Mutating a minibinder against a Pantoea racemase family protein

The target is an aspartate/glutamate racemase family protein from Pantoea.

Target sequence: MIDATLEHIAPQGKRVVVLGSQMLYQSRLYQDALTQQHAEIVNVAASTQQLVTRCINEIKATKSVSELSMRQLADAVNSWKQQGATHIILACTELSLLKHSAIWQEMTLIDSSEALARAALRAISFRRLRD

Starting binder sequence: HNHHDRPLTEAEVDRTVDEVVGWIIEAFRTGQYDTAADKIVNKLRDQLGDVLNARDLGVFMEYAINYAMKKSGDYSLDKAERMFDAVMESFANQ

Backbone model:
């Protein structure tokens, strides 16, 4: 069943961190999709959301992440590990530059872009029912 | 609002994602980002109607562009940014 779980957004029963833009954190689309998959989402604190946004902006501007931002991100990764996180979804094109970085340590990176696109579109279409 | 009173079927979701990703990949190849953006916005408004907003569009497009990069093997961040910006501008102007 290990390979079968890669067809979903995230494997069931795992604690997952989702990293992306502020649009992602302000939207319920990824949370609704992950809840439907029974994934446990590790909360990303507001200050860490701002750090991730800074990393994205640095990548947009310079195609790299500054040493300071990398150190702060490494601290965040350690904190997520201590909270039991094992998986990270890089839900932003800029962050894909870091996909081969050692900063993620033994964390499993998931490319869920196809599944997340489908889930987001589906979730938007359900909004009529909520109202 | 045509048939926008109920959720999209799985077939409609699949076709819409495939078409959007196809237009993104074509834009990566041709450089015609504004043309692709208009097609994408027109398709999404046709499928989703008034429930589509800029925030949700942005989230969807981040995923679709990532998928297009994986599927095409073209990982240019400059192209990804141009595609995203063109879509957001097209949506705002319509």
């Amino acid at each position: 069943m290990i390979d079968a779980t890669l067809e979903h957004i995230a494997p069931q029963g795992k604690r997952v961190v989702v990293l992306g833009s502020q649009m992602l954190y302000q939207s319920r689309l990824y949370q609704d999709a992950l809840t439907q998959q029974h994934a446990e989402i590790v909360n990303v604190a507001a200050s860490t959301q701002q750090l991730v946004t800074r990393c994205i902006n640095e990548i947009k501007a310079t195609k790299s992440v500054s040493e300071l931002s990398m150190r702060q991100l490494a601290d965040a990764v350690n904190s997520w590990k201590q909270q039991g996180a094992t998986h990270i979804i890089l839900a932003c094109t800029e962050l894909s530059l870091l996909k081969h970085s050692a900063i993620w340590q033994e964390m499993t990176l998931i490319d869920s872009s196809e599944a997340l696109a489908r889930a987001a579109l589906r979730a938007i279409s359900f909004r009529r029912l909520r109202d | 609002h045509n048939h926008h009173d109920r959720p999209l079927t799985e077939a409609e979701v699949d076709r819409t994602v495939d078409e959007v990703v196809g237009w993104i990949i074509e834009a990566f190849r041709t450089g015609q980002y504004d043309t692709a953006a208009d097609k994408i916005v027109n398709k999404l408004r046709d499928q989703l109607g008034d429930v589509l907003n800029a925030r949700d569009l942005g989230v969807f497009m981040e995923y679709a562009i990532n998928y297009a990069m994986k599927k095409s093997g073209d990982y240019s961040l400059d192209k990804a940014e141009r595609m995203f910006d063109a879509v957001m501008e097209s949506f705002a102007n319509q």

Every structure and binding outcome here is a computational prediction, and none comes from an assay.

1. We begin with K70->S in helix 3 of the starting binder, our first parent. The lysine makes a salt bridge with target D111. Carrying serine, the binder forms a predicted interaction that about matches the parent's. S70 hydrogen-bonds to D111, so one polar contact probably stands in for another. We keep the parent, as we do unless a design improves on it.

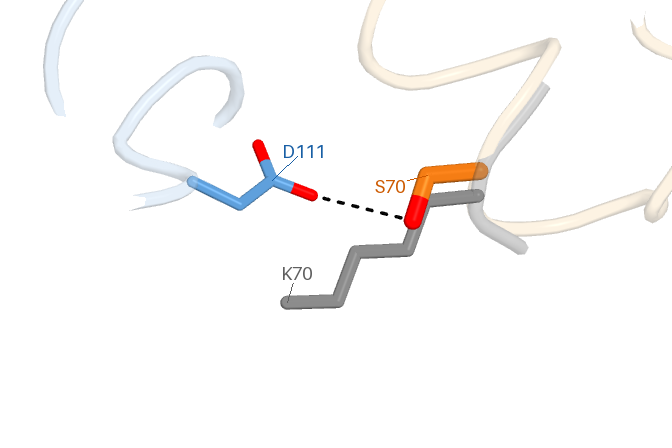
K70->S beside target D111, with the old side chain in gray, the new one in orange and the target in blue. These views use one predicted model apiece and draw its polar contacts as dashes; the description keeps to bonds found in a majority of the models.

2. F84->W enlarges a helix 4 residue that rests against target M23. Predicted affinity after the mutation is essentially unchanged. Tryptophan also meets M23, and binder N66 gains a hydrogen bond to the backbone of target T93. Either ring seems to serve.

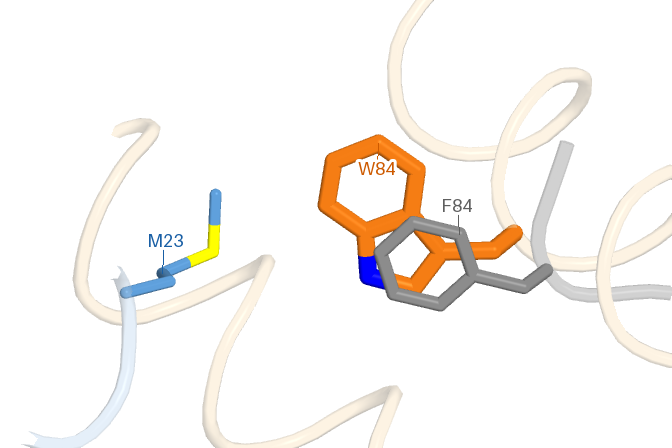
F84->W beside target M23.

3. Two changes are made: D14->E, at a salt bridge with target R118, and E81->D, at a residue grazing target K60. The computed outcome is no real change. E14 keeps the bridge, while D81 sits near the like-charged target E94. Position 14 appears to accept either length of acid.

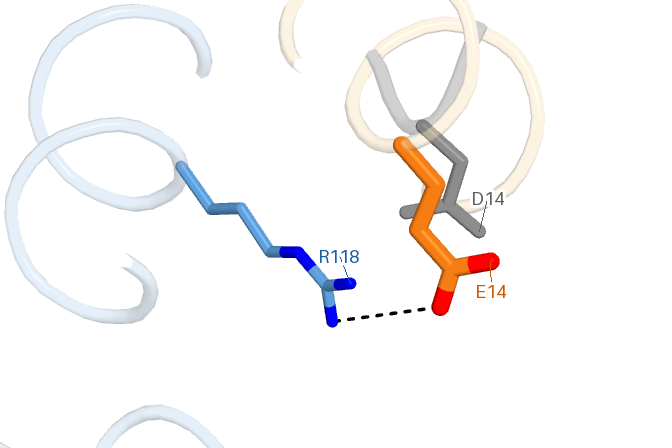
D14->E beside target R118.

4. N53->H alters a loop residue that brushes target R127, and E62->R reverses a helix 3 charge near target E94. Carrying both, the binder is predicted to interact more weakly than the parent. H53 finds no lasting partner, R62 approaches target K60, and binder K70 loses its salt bridge. The reversal may just exchange one repulsion for another, though either mutation could be responsible.

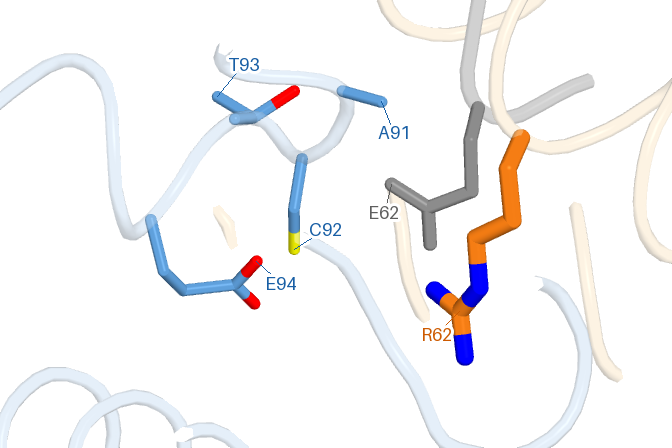
E62->R with target A91, C92, T93 and E94.

5. Y63->L shrinks a helix 3 residue lying against target L24, L116, A117 and A120. Predicted affinity is improved, and this design becomes the parent. Leucine retains only L116 and A117, while binder D18 gains a salt bridge with target R118. A compact, nonpolar side chain may fit this hydrophobic patch more comfortably than tyrosine's ring and hydroxyl.

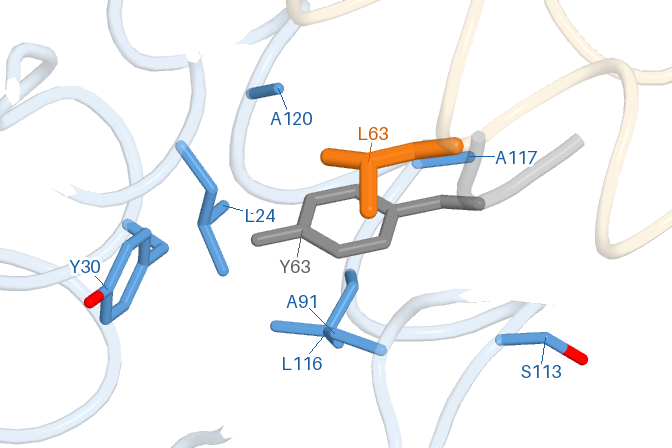
Y63->L among target residues including L24, L116, A117 and A120.

6. The change D5->N removes a charge from the binder's N-terminal loop, where it skims target R128. The modelled outcome is about the same binding. N5 only brushes target R128 and L129, probably too peripheral to matter, and binder Q47 and L48 lose backbone hydrogen bonds to R128 without evident cost.

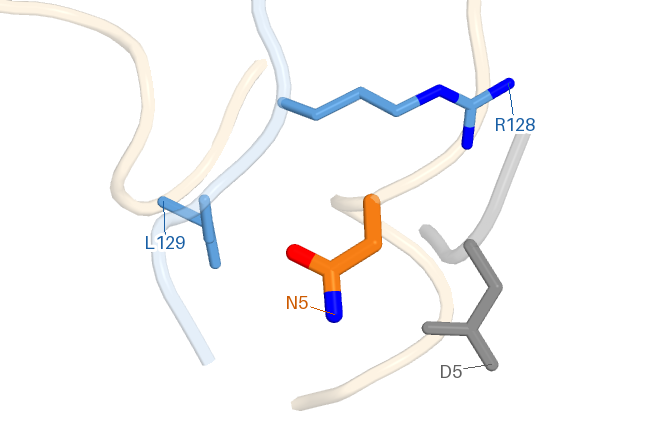
D5->N near target R128 and L129.

7. Now take V13->I with Y67->R. The valine touches target R118 and R122, while the tyrosine lies against target S113 and E114 and hydrogen-bonds to the latter. With this pair, the predicted interaction roughly equals the parent's. I13 also reaches target L121, and R67 bridges to target D111 and E114. However, binder D18 loses its bridge and sits near the like charge of E114, which may offset those gains.

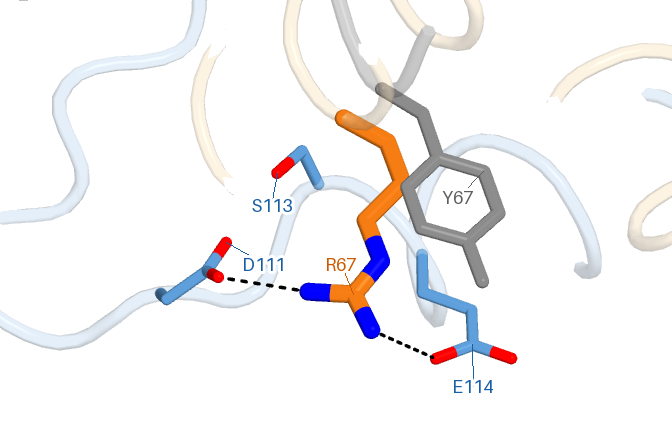
Y67->R with target D111, S113 and E114.

8. V20->I in helix 1 and Y75->H in a loop replace residues with no persistent target contact. Computed affinity after these mutations is improved, and both pass into the new parent. Neither new residue holds a target contact, although binder V13 now meets target L121 and binder F60 regains target A120, while other contacts lapse. The effect may be indirect, and the contacts do not explain it.

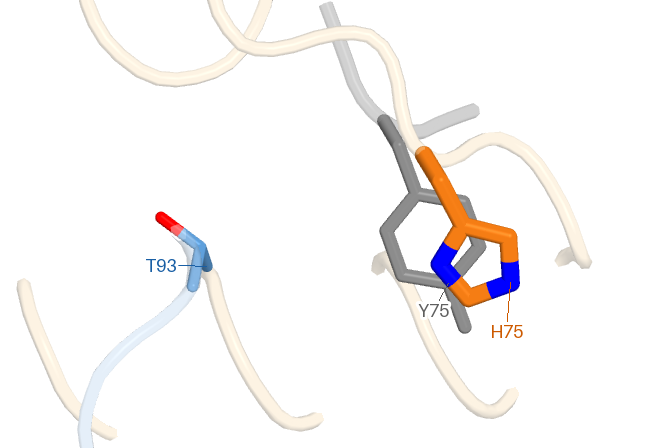
Y75->H with target T93.

9. We change R55->E, at a glancing contact with target Q26, and Y67->W, at the hydrogen bond to target E114. The predicted outcome is a decline. E55 only skims the surface, and W67 still lies against target S113 and E114 but without the hydrogen bond. That loss is a plausible cause, though the two mutations are not separated.

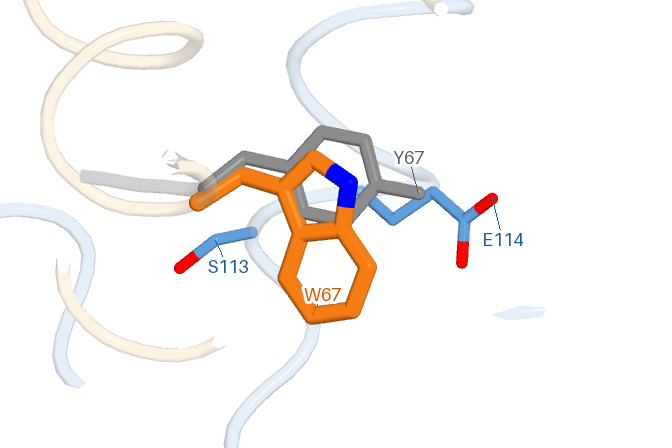
Y67->W beside target S113 and E114.

10. R6->Y replaces an N-terminal loop residue with no regular partner on the target. Carrying tyrosine, the binder forms a modelled interaction on a par with the parent's. Y6 makes a backbone hydrogen bond to target R128, which apparently adds little.

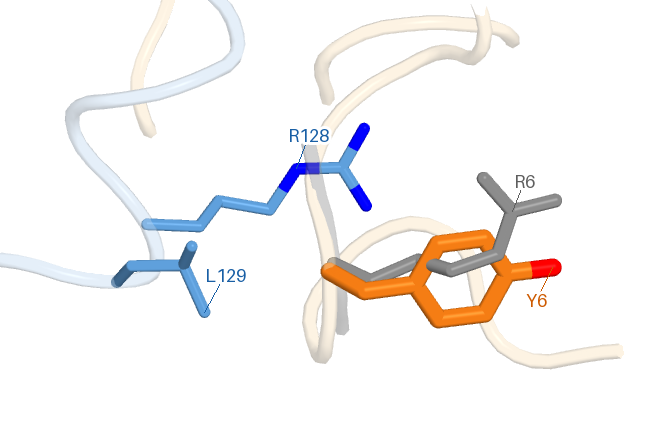
R6->Y near target R128 and L129.

11. H4->G strips the side chain from a loop residue that has a backbone hydrogen bond to target R128. Expected affinity is about unchanged. Glycine makes no lasting contact, again suggesting that the binder's tip contributes little.

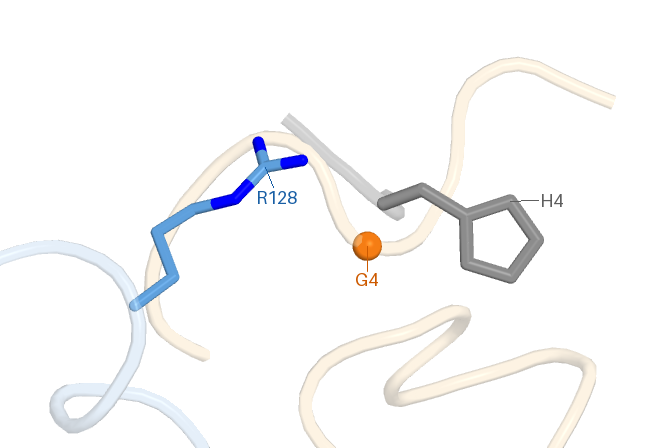
H4->G near target R128.

12. The change N66->S shortens a helix 3 residue resting on target T93. The outcome for predicted binding is a decline. Serine only grazes target T93 and S113, and binder V59 and F60 lose touch with target S27 and A120, respectively. Serine is probably too short to fill asparagine's place.

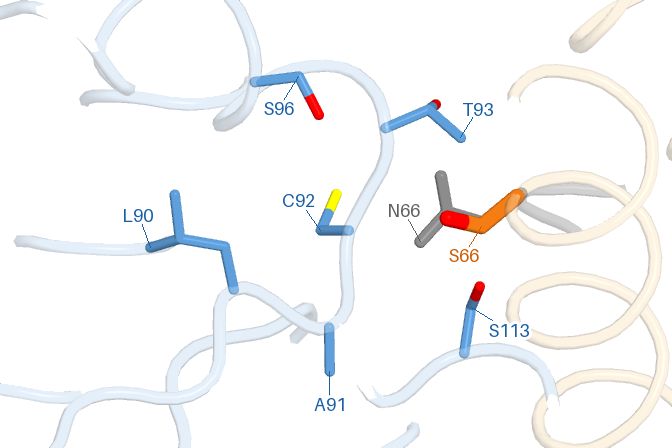
N66->S among target residues including C92, T93, S96 and S113.

13. K70->S returns, this time with H75->K. The parent's K70 bridges to target D111, and its H75 has no stable contact. Carrying both mutations, the binder forms a stronger predicted interaction and becomes the parent. S70 hydrogen-bonds to D111 and K75 brushes target L97, while binder L77 gains contact with L97 and binder N66 with target C92. This region may sit more snugly. K70->S alone is neutral in the starting binder, so the gain could reflect K75, the pairing or the changed background.

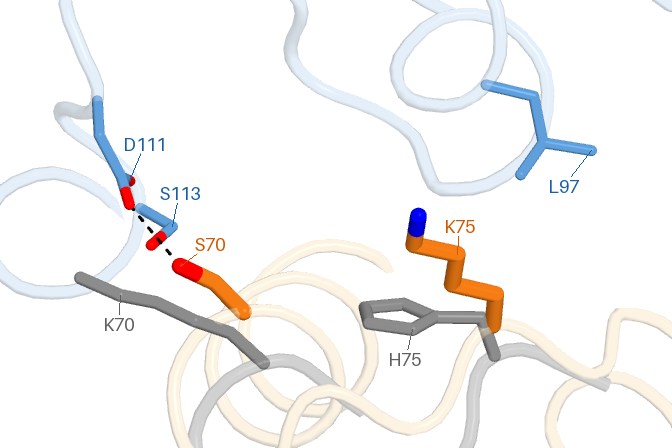
K70->S and H75->K with target L97, D111 and S113.

14. I65->L alters a residue just reaching target T93, and Y67->M replaces the ring against target S113 and E114. Predicted affinity after the pair is sharply reduced. L65 stays marginal, while M67 touches E114 but loses both the hydrogen bond and the S113 contact. As in design 9, a missing polar partner for E114 is a likely factor, although I65->L may contribute.

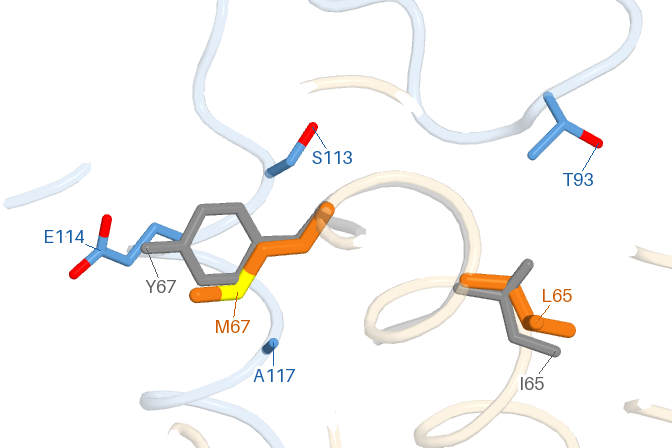
Y67->M and I65->L with target T93, S113, E114 and A117.

15. Here the changes are L48->K, where helix 2 meets target L121, I124 and S125, and S70->P, at the hydrogen bond to target D111. The computed outcome is a steep decline. K48 loses L121, and P70 lets go of D111. A charge on a hydrophobic patch and a proline in a helix could each be costly, and we cannot divide the blame.

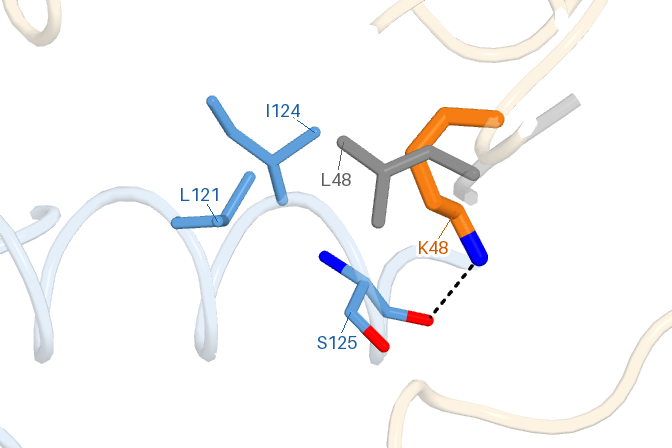
L48->K beside target L121, I124 and S125.

16. Y67->R, at the contact with target S113 and E114, now accompanies L77->Y, whose helix 4 leucine nestles against target K63, T93, E94 and L97. With these, the predicted interaction is far weaker than the parent's. R67 bridges to E114, but Y77 touches only target K60 and E94, and binder N66 and S70 lose hydrogen bonds to target S96 and D111, respectively. Since design 7 tolerates R67, the bulky Y77 is the likelier cause.

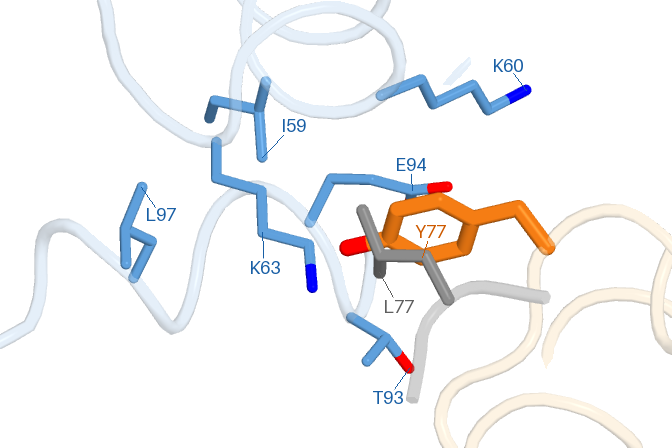
L77->Y among target I59, K60, K63, T93, E94 and L97.

17. V51->S changes a loop residue against target R127 and R128, and L77->E replaces that same leucine by target T93, E94 and L97. Modelled affinity is greatly reduced. S51 keeps R128 and adds a backbone hydrogen bond to it, while E77 gives up the leucine's contacts and lies near the negative E94. Lost packing and repulsion probably hurt, with V51->S possibly contributing.

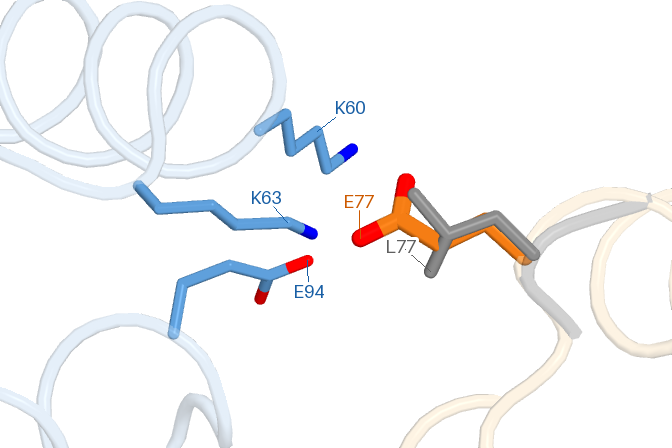
L77->E with target K60, K63 and E94, the old binder overlaid on the new pose.

18. A single change, P7->N, replaces a loop proline leaning on target F126. The predicted outcome is no appreciable change. Asparagine touches target F126 and L129, so the proline ring seems dispensable.

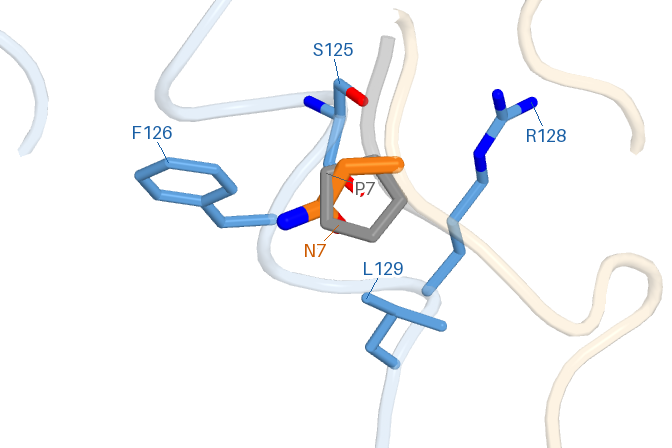
P7->N with target S125, F126, R128 and L129.

19. P7->Q replaces the same proline by target F126, and E62->S removes a glutamate that hydrogen-bonds to target S21 and rests against target M23. Carrying both, the binder is expected to interact far more weakly than the parent. Q7 touches the same residues as N7, whereas S62 has no lasting contact, and binder N66 and L77 lose target C92 and L97, respectively. Design 18 suggests, without proving it, that losing E62 does the damage.

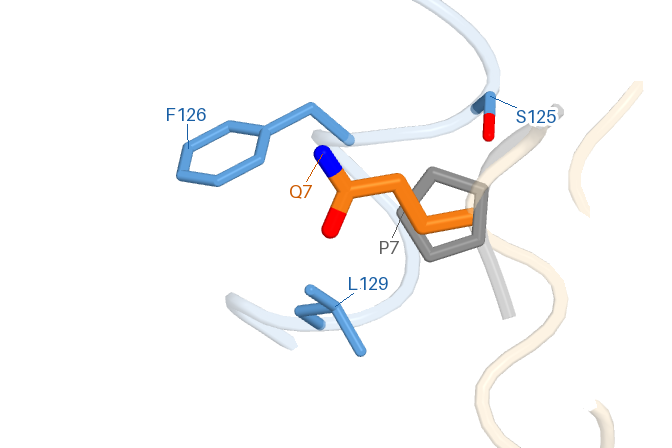
P7->Q with target S125, F126 and L129.

The best overall is design 13, which differs from the start by V20->I, Y63->L, K70->S and Y75->K. Its predicted binding is far better than the starting binder's, and its interface is modelled with confidence.

Final sequence: HNHHDRPLTEAEVDRTVDEIVGWIIEAFRTGQYDTAADKIVNKLRDQLGDVLNARDLGVFMELAINYAMSKSGDKSLDKAERMFDAVMESFANQ

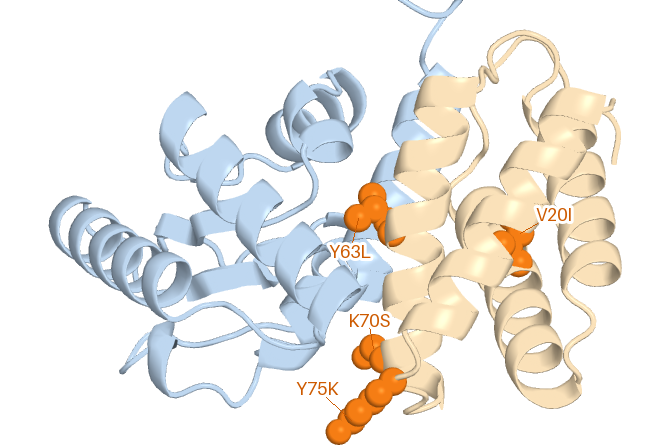
The final complex, with the target in pale blue, the binder in pale orange and side chains that differ from the start as orange spheres.

So what does this target want? The predictions favor nonpolar side chains along its helix from L116 to I124, supplied by binder L8, V17, L48, F60 and L63, with leucine preferred to tyrosine at 63. Around these, binder acids E10, D14 and D56 pair with target R122, R118 and R127, respectively.

Near target T93, the predictions favor asparagine over serine at binder position 66. On the less direct evidence of paired mutations, they also favor leucine at 77, glutamate at 62, and a side chain at 67 that can form a hydrogen bond or salt bridge with target E114. Binder position 70 can meet target D111 with lysine or serine, and positions 4 to 7 each tolerate the single mutation tried. I20 and K75 belong to improving pairs, though their own roles are unclear.

The same predictions argue against shortening binder residue 66 and, more tentatively, against charge at 48, an acid or a large ring at 77, proline at 70, arginine or serine at 62, and tryptophan or methionine at 67.